User: The target is a bacterial DUF5615 domain-containing protein.

Target sequence: MAGAPDAEVYQTALGKEAVLVTTDRGFGDVRSYPPSSHHGIIVLNVSPDPGQVRAVHRTLTMMLQTETSFAGTLFIVDGKKYRKRKQP

Starting nanobody, numbered sequentially along the chain: EVQLLESGGGEVQPGGSLRLSCAASGFTVSNYSMSWYRQAPGKQREWVSTIFKFGITLYAESVKGRFTISRDNAKNTLYLQMSSLRAEDTAVYYCAKDPGNTVPLGTPDGAYWGQGTLVTVKP

Predicted structure:
């Protein structure tokens, strides 16, 4: 089977009302992926440094324990905190 | 050509353990997010677990604490260690390579798939 490009993955997630989790920071572009149009995108802002990887992992775990809904929201997760964007 | 070959399935009693393997060729496993999905008879395929490019892991709530995803970069192989197995874990298990390191949670994507390996947990 051939792989799906990012746009196809996004459109499939829209059709199935799925949350996307990605290490591709391009999915954080609200002009391309407006939060009002999707069911949740979580961007993991991570680099190959093992300490940074562990820190991002901890932030993600805390976010998943804290947040009860991802719909209509972009989450950007880094090593110290996460941020939410619901607009445009 | 990307190929994924799952193995390690079988029949097990409740509470038992199995380790599934997914041998990959045509790409380097550690450069991509890799996922396990499963499909029980008569049901839609569901996401089980993902390991991302840098080793961050995620699990479906139904398997958290019982399943562990890992990889062996030297063997270019993805693993799913399953323990405390239950009847509801009976399914064909598939590994998948996601393009762009992007995973739709709870819904399988159309990335590269293996043929699957059957896990049966007897009552």
């Amino acid at each position: 089977m051939a792989g799906a490009p990012d746009a196809e993955v996004y459109q499939t997630a829209l059709g199935k009302e799925a949350v996307l989790v990605t290490t591709d920071r391009g999915f954080g572009d609200v002009r391309s992926y407006p939060p009002s149009s999707h069911h949740g995108i979580i961007v993991l802002n991570v680099s190959p440094d093992p300490g940074q990887v562990r820190a991002v992992h901890r932030t993600l775990t805390m976010m998943l324990q804290t947040e009860t809904s991802f719909a209509g929201t972009l989450f950007i997760v880094d090593g110290k905190k996460y941020r939410k964007r619901k607009q445009p | 050509e990307v190929q994924l070959l799952e193995s390690g399935g079988g029949e097990v009693q409740p509470g038992g353990s199995l380790r599934l393997s997914c041998a990959a060729s045509g790409f380097t496993v550690s450069n991509y997010s890799m996922s396990w999905y499963r499909q029980a008879p008569g049901k839609q395929r569901e996401w089980v677990s993902t390991i991302f490019k840098f080793g961050i892991t995620l699990y479906a709530e139904s398997v958290k604490g019982r399943f562990t995803i890992s990889r062996d970069n030297a063997k270019n192989t993805l693993y799913l260690q399953m323990s405390s197995l239950r009847a509801e874990d009976t399914a064909v298990y598939y590994c998948a390579k996601d393009p762009g390191n992007t995973v739709p949670l709870g819904t399988p994507d159309g990335a590269y798939w293996g043929q699957g390996t059957l896990v049966t947990v007897k009552p």

Model: All structures and outcomes here come from computational prediction, not from measurement.

User: The first mutant is L58F. In the binder's CDR2, L58 rests against target V21 and L60. What does a ring do there?

Model: Predicted affinity is about the same. F58 keeps both contacts and also reaches target L64, so this hydrophobic patch seems to have room for a larger side chain without rewarding it. The starting design remains the baseline.

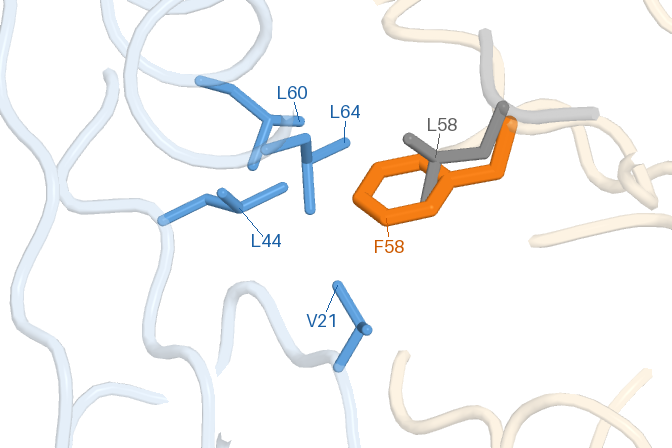
L58F, with the old side chain in gray, the new one in orange, and target V21, L44, L60 and L64 in blue. In every panel, a dashed line is a polar contact in that particular model; only those that persist from model to model count as bonds in the text.

User: What about I56F? This CDR2 isoleucine sits against target L44, V56 and H57.

Model: That mutant is expected to be a far weaker binder. It cannot be placed reliably on the target, so there are no new contacts to interpret. The ring may fit poorly where the branched isoleucine sits, and I56 stays.

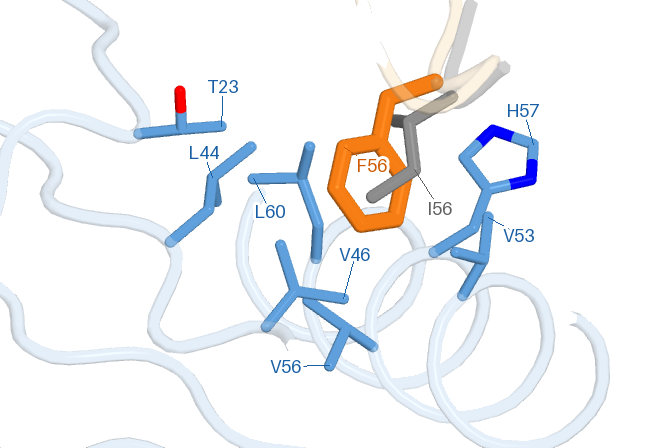
I56F with target residues including L44, V46, V56 and H57.

User: In CDR3, P104 touches target L20. How does P104L fare?

Model: It is predicted to be helpful. L104 retains target L20 and adds T12 and A13 on a helix, probably because leucine extends over nonpolar surface that proline cannot reach. Elsewhere, binder I56 gains target V46, while binder L58 and T102 lose target L60 and F27, respectively. P104L joins the baseline.

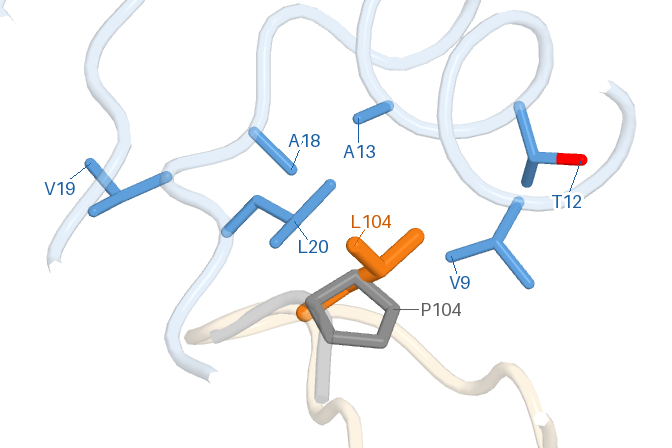
P104L with target residues including T12, A13 and L20.

User: Binder I56 now touches target L44, V46, V56 and H57. What happens with I56H?

Model: Predicted affinity is much lower, and no dependable bound arrangement emerges. A flat, polar imidazole is plausibly a poor match for these mostly aliphatic neighbours. The baseline keeps I56.

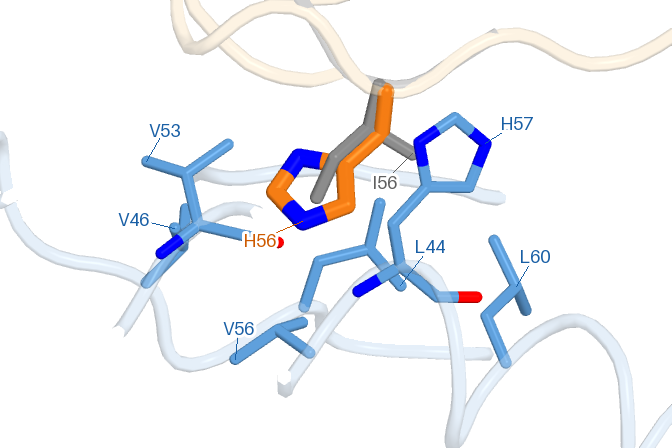
I56H laid onto the earlier design's pose, with target L44, V46, V56 and H57.

User: And I56Q, replacing the same isoleucine among those same neighbours?

Model: This is predicted to be very harmful, and the binder's placement is again uncertain. Glutamine is flexible, but its amide would probably give up water without finding good hydrogen-bond partners here. The mutation is dropped.

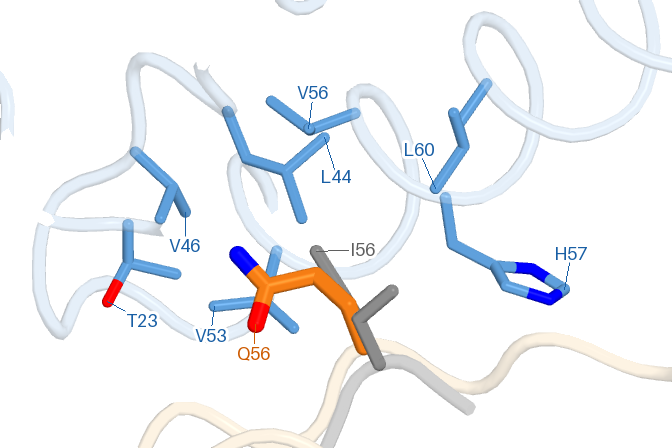
I56Q among target residues including L44, V46, V56 and H57.

User: F52 in CDR2 lies against target V21, T22, T23 and L44. What does F52L do?

Model: The mutant is expected to bind far more weakly. L52 only grazes target L44. Binder F54 also loses target S47 and binder P99 loses target V9, although binder L58 regains target L60. Leucine is hydrophobic but seems too small to cover the surface under the ring, so F52 stays.

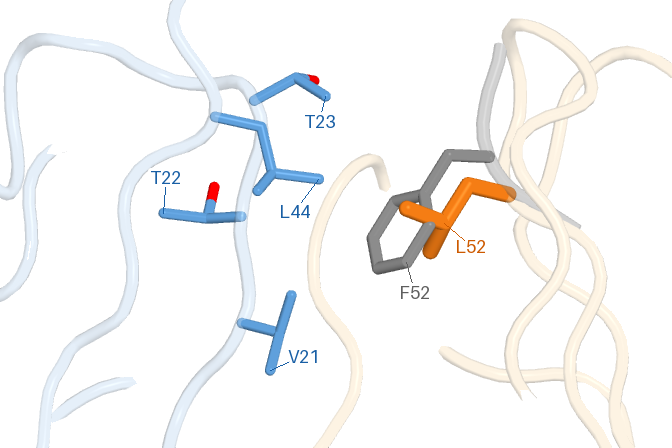
F52L with target V21, T22, T23 and L44.

User: How about P99Y, at a CDR3 proline that touches target V9?

Model: It is predicted to be harmless, with no clear benefit. Y99 still touches target V9 and finds no other steady partner, which suggests that the added bulk goes unused. The baseline keeps P99.

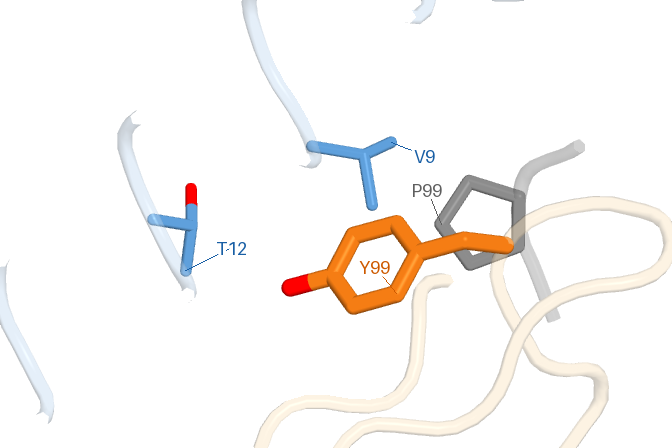
P99Y beside target V9 and T12.

User: F54 in CDR2 contacts target V46, S47, P48 and V53. What comes of F54Y?

Model: Predicted affinity is higher. Y54 touches the same residues, so the contacts do not explain the gain. Tyrosine preserves the aromatic ring against this target loop, and its hydroxyl may suit a partly exposed position. The baseline now carries F54Y+P104L.

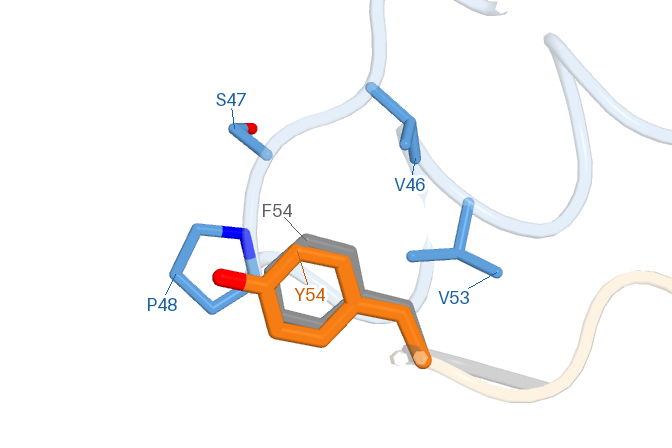
F54Y with target V46, S47, P48 and V53.

User: D98 in CDR3 has no consistent contact with the target. What is the effect of D98L?

Model: The mutant is expected to bind about as well as the baseline. L98 has no steady partner either. Binder V103 gains packing against target V21, while binder P99 loses target V9 and binder P108 loses its backbone hydrogen bond to target K16. These shifts may cancel or matter little, and D98 is retained.

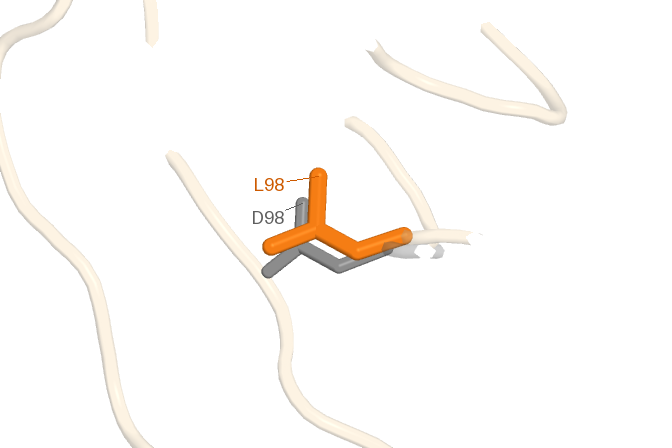
D98L, with no target residue close enough to be drawn.

User: What about P108V? This CDR3 proline makes that backbone hydrogen bond to target K16.

Model: Predicted affinity is essentially unchanged. V108 makes the same bond, as is reasonable for an interaction through the main chain. Binder N101 loses its backbone pairing with target T23 at no evident net cost. The baseline keeps P108.

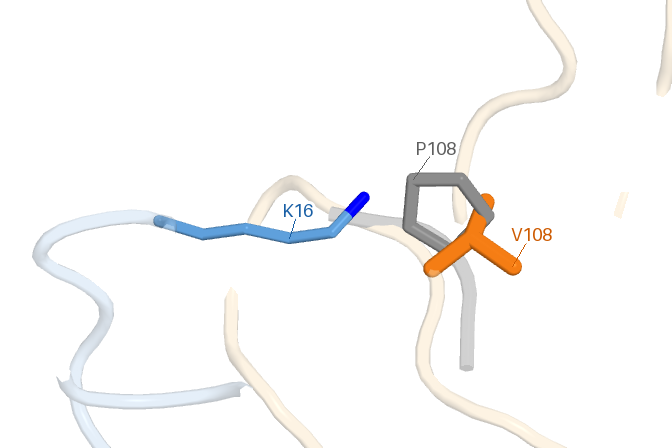
P108V next to target K16.

User: With F54Y+P104L in place, binder I56 touches target L44, V46, V56 and H57. How does I56F do on this background?

Model: It is predicted to be very harmful here too. This time the contacts can be read: F56 keeps those neighbours and adds target V53, but binder F52 loses target T23 and L44, and binder Y54 loses target S47. The ring appears to fit only by displacing the aromatics nearby. Together with histidine and glutamine, this suggests that the site needs isoleucine's shape as well as its hydrophobicity. I56 stays.

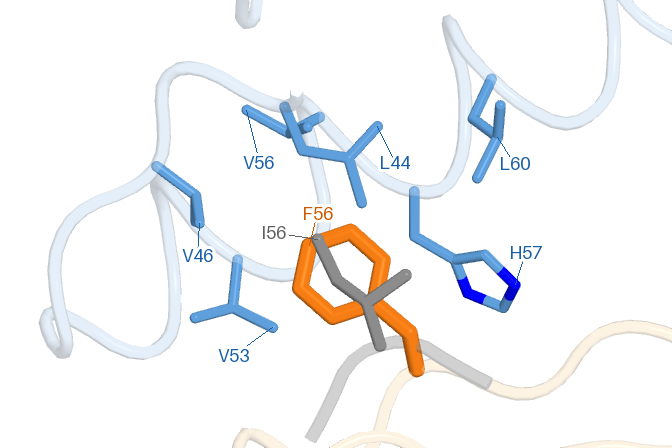
I56F with target L44, V46, V53, V56, H57 and L60.

User: V103 in CDR3 forms a backbone-to-backbone hydrogen bond with target V21. What happens with V103W?

Model: Predicted affinity falls sharply. W103 keeps the bond and leans on target V21, but binder L58 and L105 both lose that residue, and binder P99 loses target V9. Target K16 gains a backbone hydrogen bond with binder T107 and a salt bridge with binder D109, evidently too little to compensate. The large indole probably crowds its neighbours off target V21, and the mutation is left out.

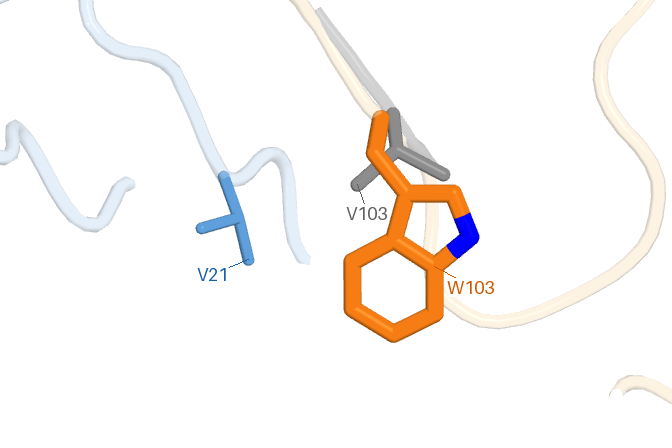
V103W beside target V21.

User: In the current baseline, binder F52 touches target V21, T23 and L44. What does F52L do now?

Model: Again the mutant is expected to be a much weaker binder. L52 makes only glancing contact with target V21 and L44. Binder Y54 loses target S47, binder I56 trades target V46 for V53, and binder V103 picks up packing on target V21. Both backgrounds point to a need for the broad ring, so F52 remains.

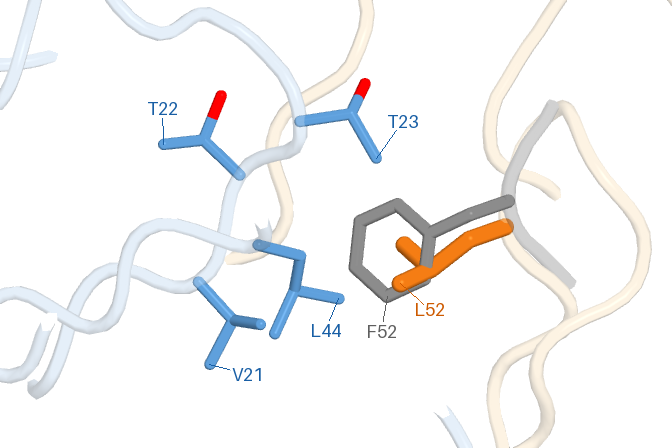
F52L shown with target V21, T22, T23 and L44.

User: G110 in CDR3 makes no steady contact with the target. How does G110A fare?

Model: This mutant is expected to be a stronger binder. A110 has no steady target contact either, so the effect looks indirect. Binder L104 gains target V9, while binder P108 loses its backbone hydrogen bond to target K16. Alanine allows fewer backbone conformations than glycine and may settle the loop, though the contacts cannot establish that. G110A is added to the baseline.

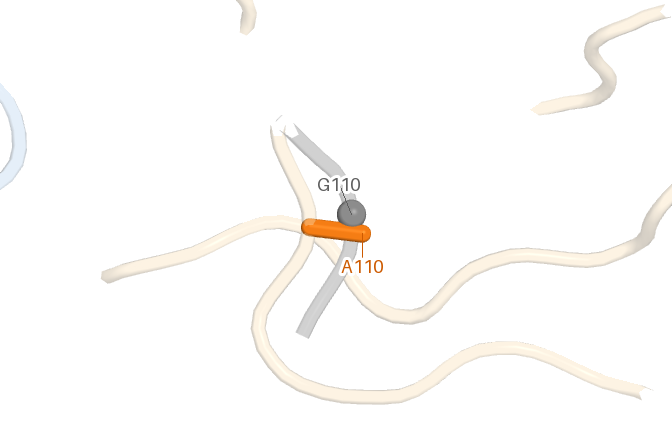
G110A, with no target residue near enough to appear.

User: G100 in CDR3 lightly brushes target D6, T22 and D24. How does G100Y fare?

Model: It is predicted to be harmful. Y100 rests on target P5, and binder L104 loses target V9. Glycine's small size or backbone freedom may help the loop seat itself here, in which case a tyrosine would shift it. The baseline keeps G100.

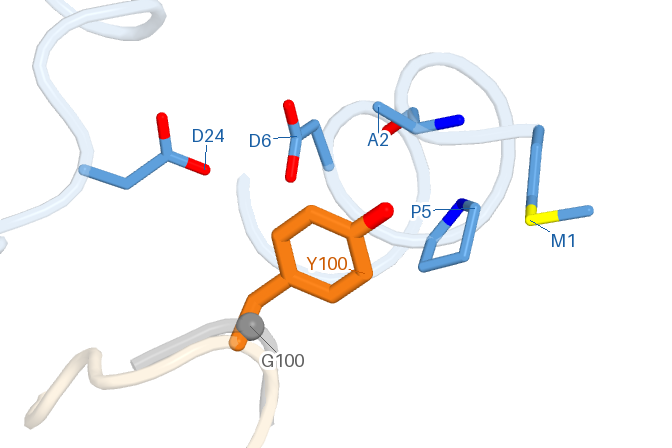
G100Y with target residues including P5, D6 and D24.

User: N101 in CDR3 has a backbone hydrogen bond to target T22 and pairs with the backbone of target T23. What about N101Q?

Model: Predicted affinity stays about level. Q101 preserves those bonds and adds a hydrogen bond to target T23. A new polar bond often just replaces one with water, which may be why it brings no clear gain. N101 is kept.

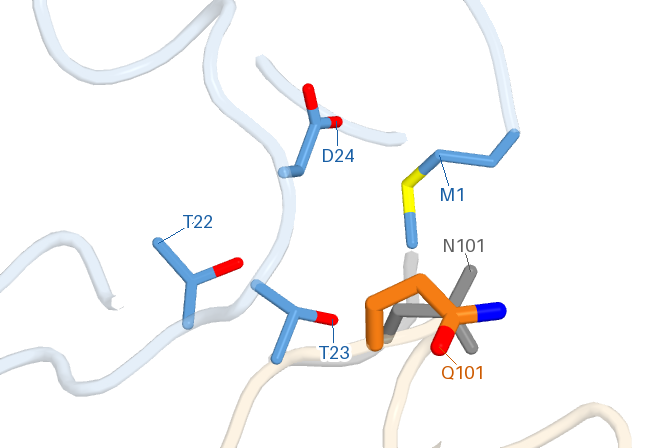
N101Q with target M1, T22, T23 and D24.

User: T107 in CDR3 lies against target K16. What does T107Q do?

Model: The result is expected to be a weaker binder. Q107 touches target A18 as well as K16, and binder P108 recovers its backbone hydrogen bond to that lysine, but binder L104 loses target V9. The longer side chain may draw the loop away from better hydrophobic packing. T107 stays.

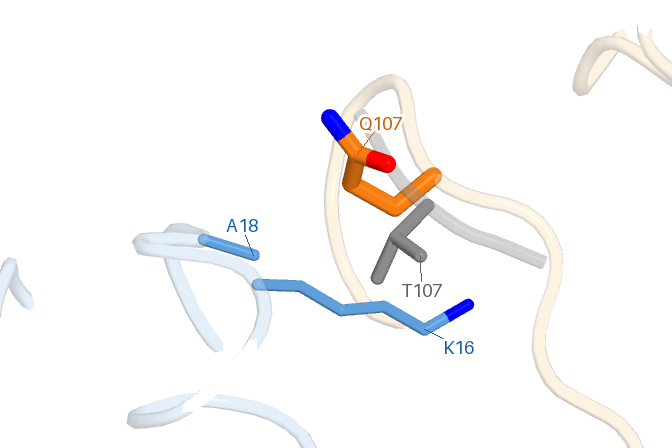
T107Q beside target K16 and A18.

User: Which design ranks best overall?

Model: The one carrying F54Y+P104L+G110A. Its predicted affinity is far higher than the starting design's, and its interface is modelled with confidence.

Its sequence: EVQLLESGGGEVQPGGSLRLSCAASGFTVSNYSMSWYRQAPGKQREWVSTIFKYGITLYAESVKGRFTISRDNAKNTLYLQMSSLRAEDTAVYYCAKDPGNTVLLGTPDAAYWGQGTLVTVKP

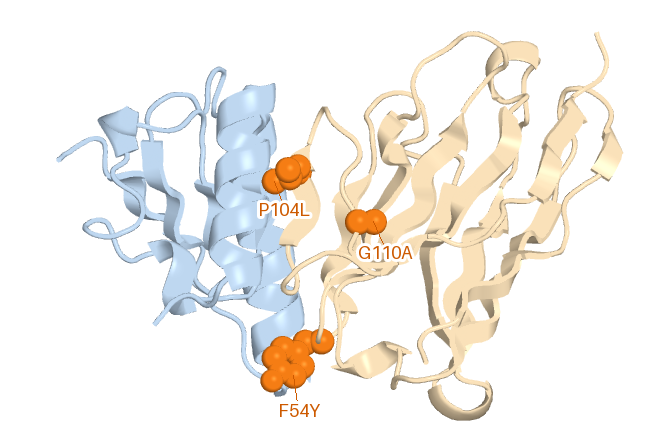
The whole final complex, with the target in pale blue, the binder in pale orange and the side chains that differ from the start as orange spheres.

User: What does this target want from a binder?

Model: In CDR2, the predictions favor closely fitted hydrophobic side chains. They prefer phenylalanine at 52 over target V21, T23 and L44, tyrosine at 54 against target V46, S47, P48 and V53, and isoleucine at 56 among target L44, V46, V56 and H57. Binder T57 adds a backbone hydrogen bond to target H57, and position 58 accepts leucine or phenylalanine.

In CDR3, they favor a stretch that pairs with the target's backbone, binder N101, V103 and L105 meeting target T23, V21 and V19, while binder T102 hydrogen-bonds to target T22. Leucine at 104 spans target L20 and the helix bearing V9, T12 and A13. Alanine is preferred to glycine at 110, perhaps for loop shape.

The predictions argue against shrinking binder F52 to leucine, putting rings or polar groups at 56, placing bulky aromatics at 100 or 103, and lengthening 107 to glutamine. Extra contacts alone are a poor guide: they favor side chains that fit without disturbing the main packing around them.